Substitutions in a minibinder against a Eubacteriales leucine-rich repeat protein

The target was a leucine-rich repeat protein from Eubacteriales, possibly a single domain of it: MEITLENGLIMENGVVKSGKNCEGDIVLPEDAKAIAPKAFYNNKKITSLTLPEGLTSIGAYAVSGCKNLAYMLIPGSVTDIGDHGLMKKFESDVGFTHVMENKEYYPLIRCPAGSYVDTFMQQIRQSDSWEDSHGTRHFVEIEYI

The starting design was a minibinder of 77 residues: MNFDKLSIEEKKKIIEVLMKILADLINDADDDELVDEYLEMVKELKENPNDPKFLSKKIKEALPFKERVLEELKKQQ

A model of the two together, with the target as the first chain:
């Protein structure tokens, strides 16, 4: 049975089915176990997401198009991230040339050091850093908790 | 303009410019169907990078799609 929370989250059996009507800083309920694919798809109004301990999976494109999402707090219990599950902006890369990741494509990721998410983001950092015309290297941002 | 006469590399350069423009626009669009269509174009281009007829077709399709996104952004103002 679907339940709509006061902050606009739609939940079913521990799954965040939709956050399309959410805005601002969102703290998922302690019983959230998964985020469905596209749950926050194209939500321009959320600014942060805090995921609870016990949440294990983040669905494909879960935060795609959430251009104002500044950070996500992701617990060590997460072990599955779907395709583009943490990308908040839509990329222009179509695979013709070398891909240059921009830190603006991801929110600030706050996670435990050594977690699955840390490893996931480190692989992105290694493959996608680049040096701009000012000598500054650009990386996805990770903050350890 | 006749895109069919361009080399594959010239077509790829045009597509890279168009997709950069579209990505900038689509990140502001509230219309999920436009975003879905954009993502499908990205997927198809990744899957068909060296078919010159397909590349020409996508260049021709991207221009009216850009206009549809611009119309949506005007409605959102």
């Amino acid at each position: 049975m679907e339940i709509t929370l006061e902050n606009g989250l739609i939940m079913e059996n521990g799954v965040v089915k939709s956050g399309k009507n959410c805005e601002g800083d969102i703290v998922l309920p302690e019983d959230a176990k998964a985020i469905a694919p596209k749950a926050f798809y194209n939500n321009k109004k959320i600014t942060s997401l805090t995921l609870p301990e016990g949440l294990t999976s983040i669905g494909a494109y879960a935060v795609s198009g959430c251009k104002n999402l500044a950070y996500m707090l992701i617990p060590g219990s997460v072990t599955d991230i779907g395709d583009h599950g943490l990308m908040k902006k839509f990329e222009s890369d179509v695979g013709f040339t070398h891909v240059m990741e921009n830190k603006e494509y991801y929110p600030l990721i706050r996670c435990p050091a050594g977690s699955y998410v840390d490893t996931f983001m480190q692989q992105i950092r290694q493959s996608d850093s680049w040096e701009d015309s000012h000598g500054t290297r650009h990386f996805v941002e990770i903050e350890y908790i | 303009m006749n895109f069919d006469k361009l080399s594959i590399e010239e077509k790829k350069k045009i597509i890279e410019v168009l997709m950069k423009i579209l990505a900038d626009l689509i990140n502001d669009a509230d219309d999920d169907e436009l975003v879905d269509e954009y993502l499908e174009m990205v997927k198809e281009l990744k899957e068909n990078p060296n078919d010159p007829k397909f590349l020409s077709k996508k260049i021709k399709e991207a221009l009216p799609f850009k206009e549809r996104v611009l119309e949506e952004l005007k409605k959102q103002q």

The site lay in the target's loops. One part presented the aromatic rings of Y41 and Y61 along with N42 and the lysines K20, K38, K44 and K67. The other ran from K88 to T97 and mixed the hydrophobic F90, V94 and F96 with the acidic E91 and D93. The binder met this surface mainly with its first two helices and the loop between them.

Nothing was assayed; all structures and effects on binding were predicted by a model. A script chose the substitutions, making each trial on the running best, which at first was the starting design.

Trial 1 combined A23Y and D30S. Binder A23, in helix 1, rested against target S92, while the loop residue D30 hydrogen-bonded through its backbone to target N42. The variant was predicted to be about as good a binder as the running best and was not kept. The tyrosine reached target F90 and M100 as well as S92, and the serine preserved the backbone bond, which needs no particular side chain. Binder N27 lost its hydrogen bond to the target F90 backbone, so gains and losses may have cancelled.

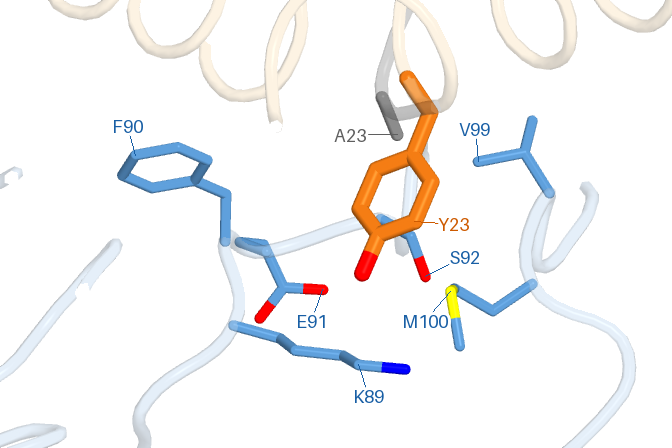
A23Y near target K89, F90, E91, S92, V99 and M100, with the old side chain gray, the new one orange and target residues blue. Throughout, dashed lines are the polar contacts of just the one model drawn; only those that persist from model to model count as bonds in the text.

Trial 2 made Y38R in helix 2, where the tyrosine lay against target F90 and hydrogen-bonded to the backbone of target E91. Introduced into the binder, Y38R compromised the predicted affinity and was dropped. The variant could not be placed reliably on the target. A flexible, charged arginine was probably a poor replacement for a ring beside a phenylalanine.

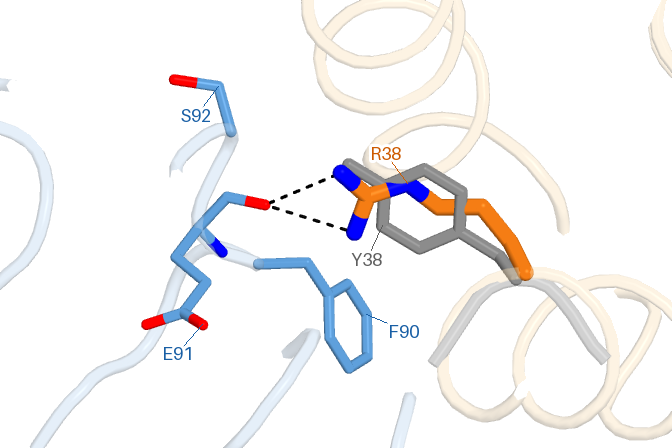
Y38R beside target F90, E91 and S92.

Trial 3 made K12W in helix 1, replacing a lysine that touched target F96. In the prediction, K12W left the binder holding the target about as tightly, and the lysine stayed. The tryptophan spread over target V94, G95 and F96, but binder I15 and E16 no longer packed against F96. The large ring may simply have traded one set of contacts for another.

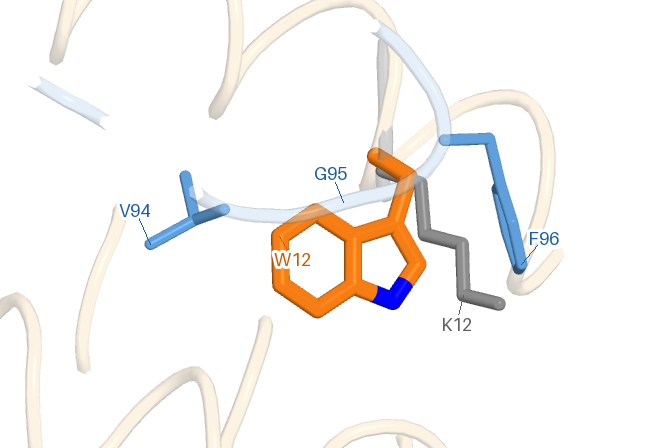
K12W with target V94, G95 and F96.

Trial 4 made L45W in helix 2, where the leucine touched target V94. Carrying L45W, the binder formed a modelled interaction that roughly matched that of the running best, which was retained. The tryptophan also touched only V94, suggesting that its extra surface found nothing more to cover.

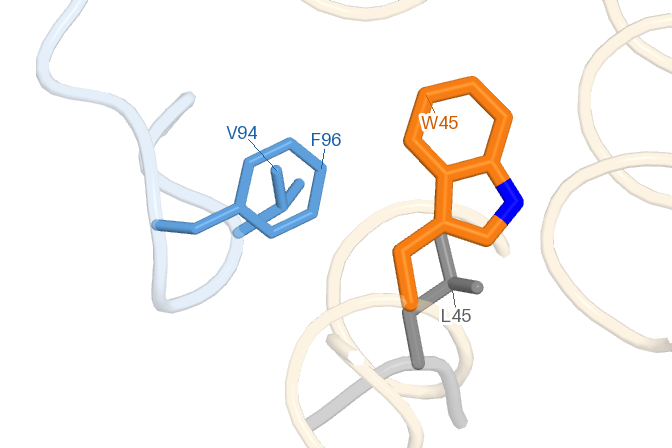
L45W near target V94 and F96.

Trial 5 made L39I in helix 2, where the leucine sat against target Y41 and F90. Predicted binding by the L39I variant surpassed that of the running best, and the substitution was carried forward. The isoleucine kept both contacts and added target Y61. It has the same size as leucine but branches closer to the backbone, so the gain likely came from a better fit among the three rings.

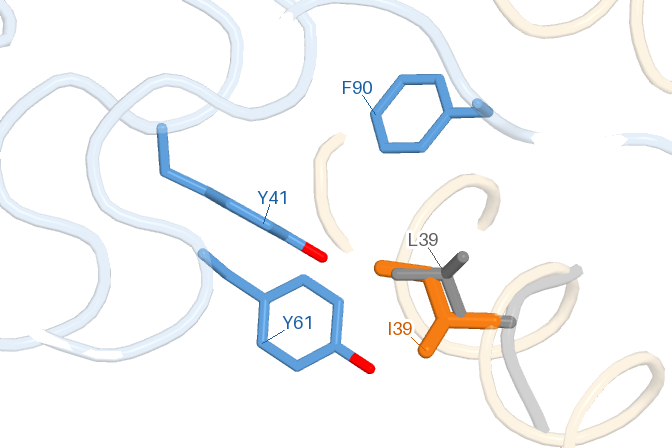
L39I with target Y41, Y61 and F90.

Trial 6 paired D31S with V42K. The binder's loop residue D31 only grazed target N42, and V42 in helix 2 leaned on target E91. The computed result was an improvement on the running best, and both substitutions were kept. The serine remained peripheral, whereas the lysine touched target E91 and V94 and made both a salt bridge and a hydrogen bond to E91, the latter to its backbone. Binder K46 gave up its own bridge to E91. Lysine's long hydrocarbon stem and charged tip plausibly suited this mixed surface, although neither substitution was tested alone.

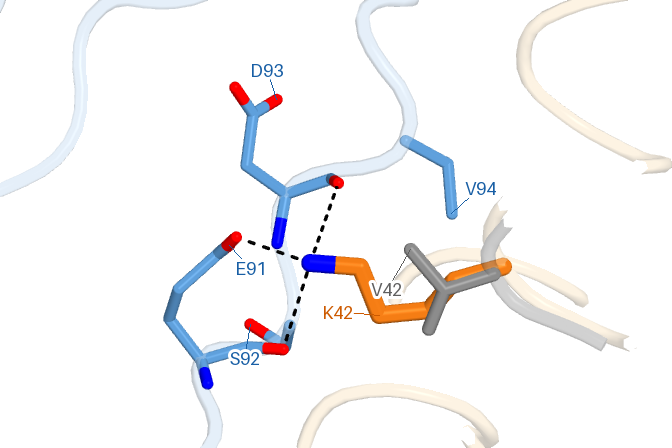
V42K beside target E91, S92, D93 and V94.

Trial 7 made I15R in helix 1, where the isoleucine contacted target F96. The I15R variant was predicted to be a worse binder than the running best and was set aside. The arginine touched target V94 instead, while binder K12 lost target F96 and binder M19 lost target V94. A new salt bridge from binder K42 to target D93 apparently could not make up for the disturbed hydrophobic packing.

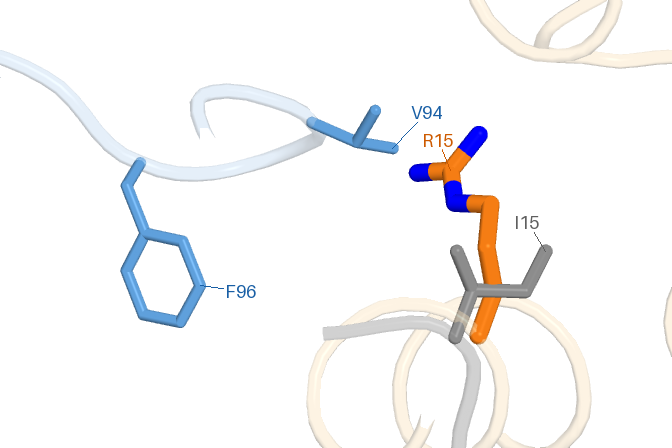
I15R near target V94 and F96.

Trial 8 combined K20D and K42V. The binder's K20, in helix 1, scarcely reached target S92, while its K42 engaged target E91 and V94. Together the substitutions lowered the computed affinity, and neither was kept. The aspartate stayed marginal. The valine touched E91 and V94 but could form neither polar bond, and binder K46 resumed its bridge to E91. This fitted a useful role for K42, though the charge reversal at binder position 20 may also have mattered.

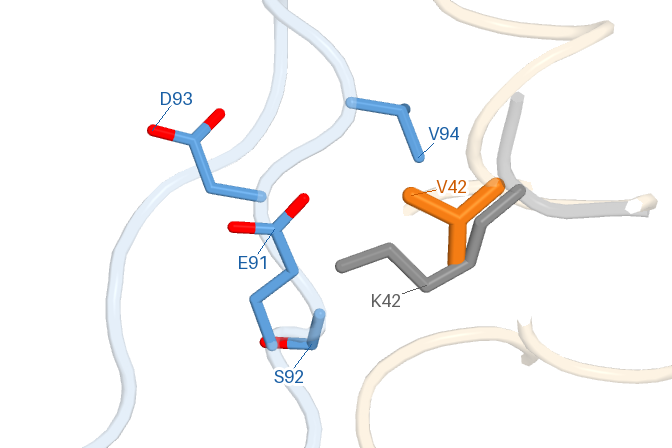
K42V beside target E91, S92, D93 and V94.

Trial 9 combined K12I and D36W. Binder K12 touched target F96, and D36 in helix 2 made a salt bridge to target K38 and a hydrogen bond to target Y41. The pair was predicted to leave the binder holding the target far less tightly and was discarded. No dependable bound structure emerged. Since position 12 had tolerated tryptophan, the likelier cause was exchanging a small, well-paired acid for a bulky ring, but the trial did not separate the two effects.

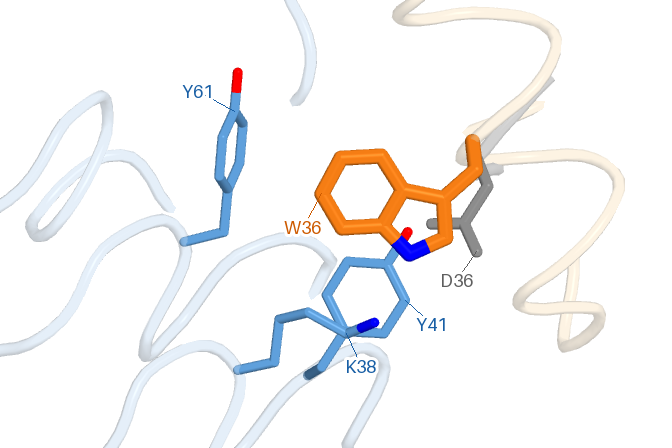
D36W with target K38, Y41 and Y61.

Trial 10 combined A23T and A29Y. Binder A23 touched target S92, and the backbone of A29, in the loop, hydrogen-bonded to target N42. Carrying both, the binder formed a modelled interaction far weaker than that of the running best, so the alanines stayed. Its placement was too uncertain for contacts to explain why. The tyrosine might have crowded the loop, or the beta-branched threonine might have sat poorly in the helix.

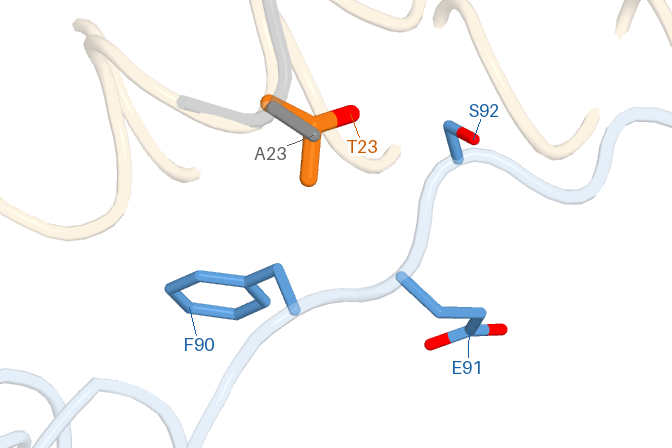
A23T near target F90, E91 and S92.

Trial 11 made D28E at the end of helix 1, where the aspartate formed a salt bridge with target K67. Computed binding by the variant resembled that of the running best, and D28 remained. The glutamate kept the bridge and also lay against the lysine. With such a flexible partner, charge probably mattered more than length.

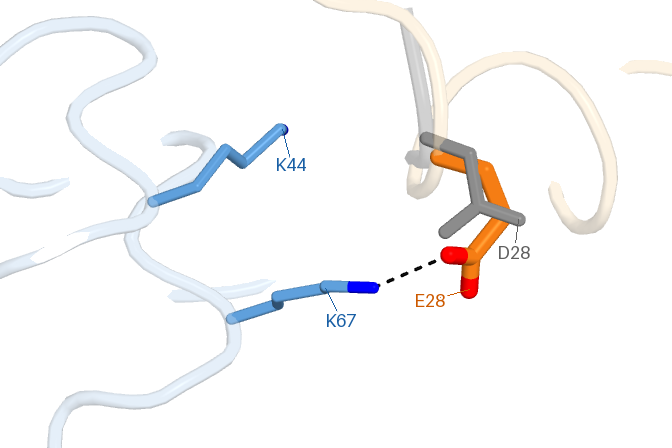
D28E with target K44 and K67.

Trial 12 combined D32S and D36V in helix 2. Binder D32 formed a salt bridge with target K20, touched target Y41 and hydrogen-bonded to target N42, while D36 bonded to target K38 and Y41. The predicted result was a large regression from the running best, and the pair was rejected. The variant had no reliable docked position. Neither new side chain can form a salt bridge, so this end of the helix probably lost its anchorage, though each acid's share was unresolved.

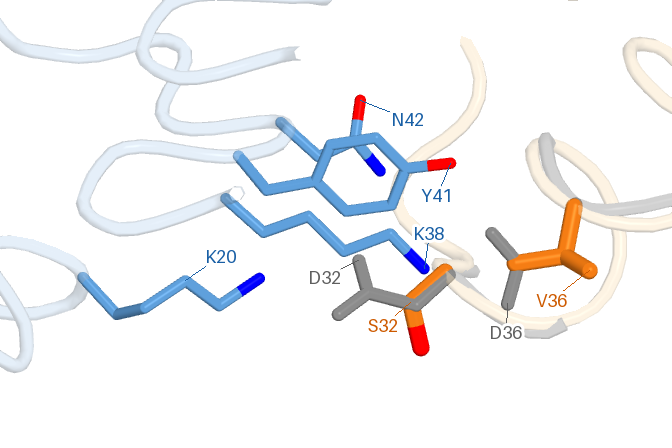
D32S and D36V laid onto the earlier design's pose, with target K20, K38, Y41 and N42.

Trial 13 made V35A in helix 2, where the valine sat against target Y41 and F90. The V35A variant was predicted to be a better binder than the running best and took its place. The alanine still touched both rings, and the binder's neighbouring loop changed its backbone hydrogen bonds: A29 switched from target N42 to target K44, and S31 replaced D30 as a partner of target N42. The smaller side chain may have let the loop settle more comfortably, and alanine also favors a helix more than valine does.

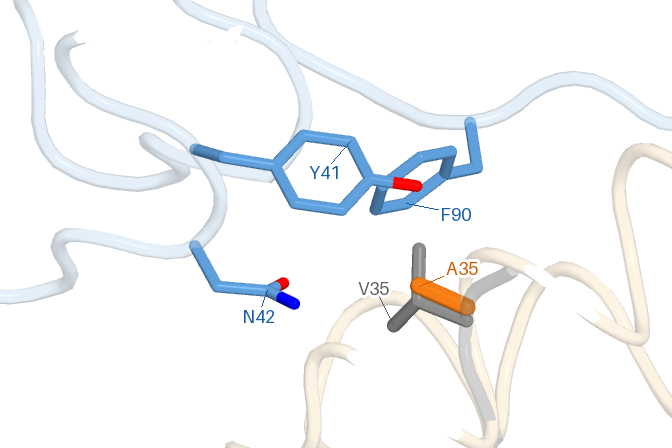
V35A beside target Y41, N42 and F90.

Trial 14 made K12Q, again replacing the lysine that touched target F96. Introduced into the binder, K12Q roughly conserved the expected affinity and was not adopted. The glutamine made the same contact, which suggested that a positive charge was not needed there.

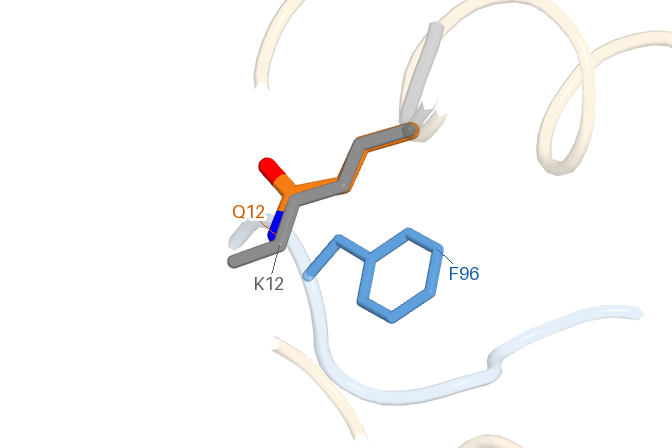
K12Q next to target F96.

Trial 15 made E16D in helix 1, where the glutamate touched target F96 and hydrogen-bonded to target T97. As modelled, E16D left the binder attached about as tightly, and E16 stayed. The aspartate kept both interactions, so the shorter acid seemed to have enough reach.

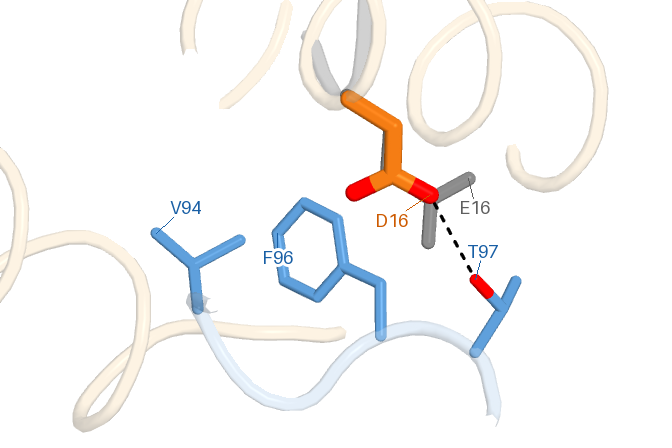
E16D with target V94, F96 and T97.

Trial 16 combined I39M and L55I. Binder I39 contacted target Y41, Y61 and F90, whereas L55 in helix 3 only brushed target F96. With this pair, the binder's predicted interaction was far weaker than that of the running best, and neither was retained. The methionine lost Y41, and I55 had no stable contact with the target. Binder E16, A23 and Y38 also lost their packing against target F96, S92 and F90, respectively. Such scattered losses suggested a shift in the whole fit, caused by the flexible methionine, altered packing of helix 3, or both.

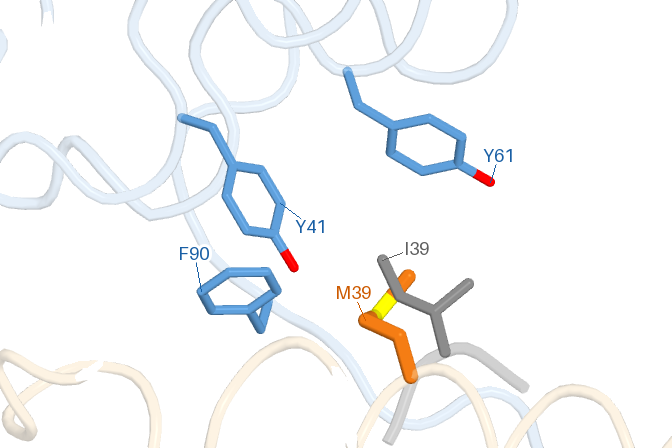
I39M with target Y41, Y61 and F90.

Trial 17 made I15F, replacing the isoleucine that lay against target F96. Predicted binding by the I15F variant trailed that of the running best, so I15 remained. The new ring lost F96 and only skimmed target V94, while binder E16 lost its contacts with target F96 and T97. Taken with I15R, this implied that the position needed a compact shape as well as hydrophobicity.

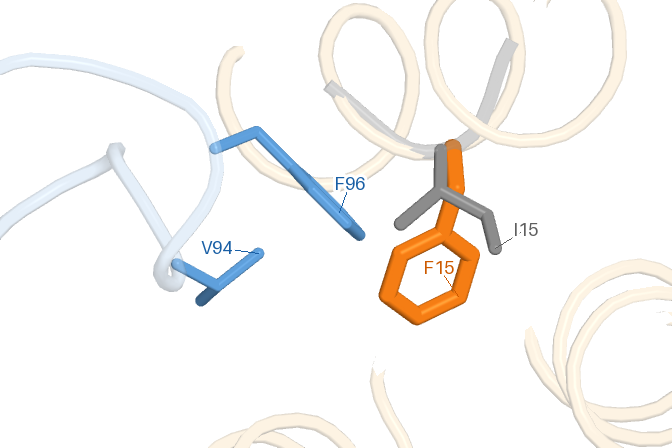
I15F near target V94 and F96.

Trial 18 made Y38F, where the tyrosine touched target F90 and hydrogen-bonded to the target E91 backbone. The computed result was essentially no change from the running best, and Y38 was kept. The phenylalanine held F90 but, lacking a hydroxyl, lost the hydrogen bond. Set beside Y38R, this pointed to the ring as the important part.

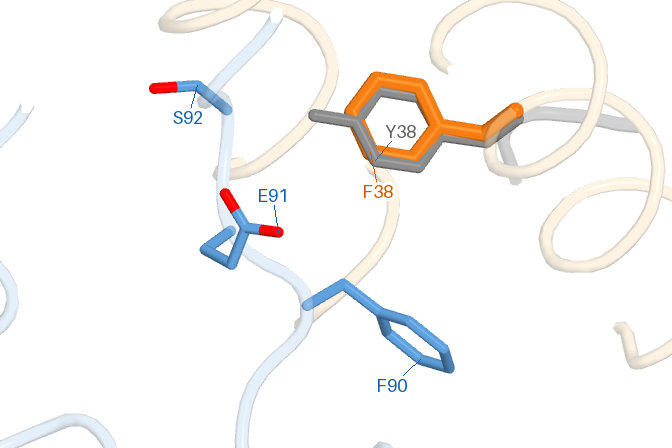
Y38F beside target F90, E91 and S92.

The best design overall came from trial 13, carried D31S, V35A, L39I and V42K, and was predicted to bind far better than the start, with a confidently modelled interface: MNFDKLSIEEKKKIIEVLMKILADLINDADSDELADEYIEMKKELKENPNDPKFLSKKIKEALPFKERVLEELKKQQ

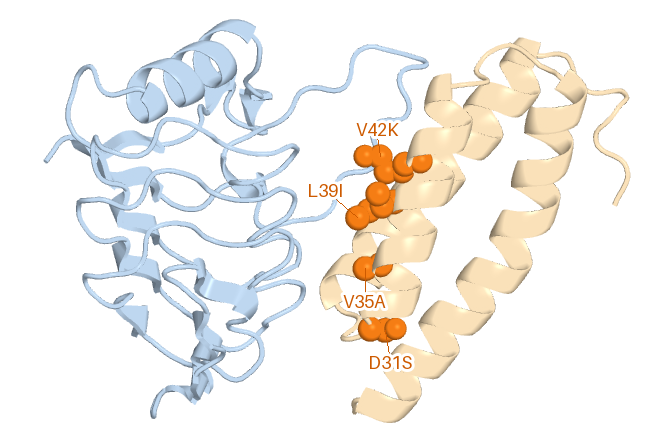
The final complex, with the target pale blue, the binder pale orange and the side chains changed by D31S, V35A, L39I and V42K as orange spheres.

The predictions favor a binder whose second helix fits closely against target Y41, Y61 and F90, with a small alanine at position 35, an aromatic ring at 38 and isoleucine at 39. Around that core they favor complementary charges: aspartates at binder 32 and 36 for target K20 and K38, and lysine at binder 42 for target E91, all inferred from paired substitutions. Either acid serves at binder 28 opposite target K67, and isoleucine at binder 15 suits target F96. Binder positions 12, 16 and 45 tolerate some change without predicted gain. The things to avoid are arginine at 38, a charged or bulky residue at 15, and removing the acids at 32 and 36, along with the pairs A23T with A29Y and I39M with L55I.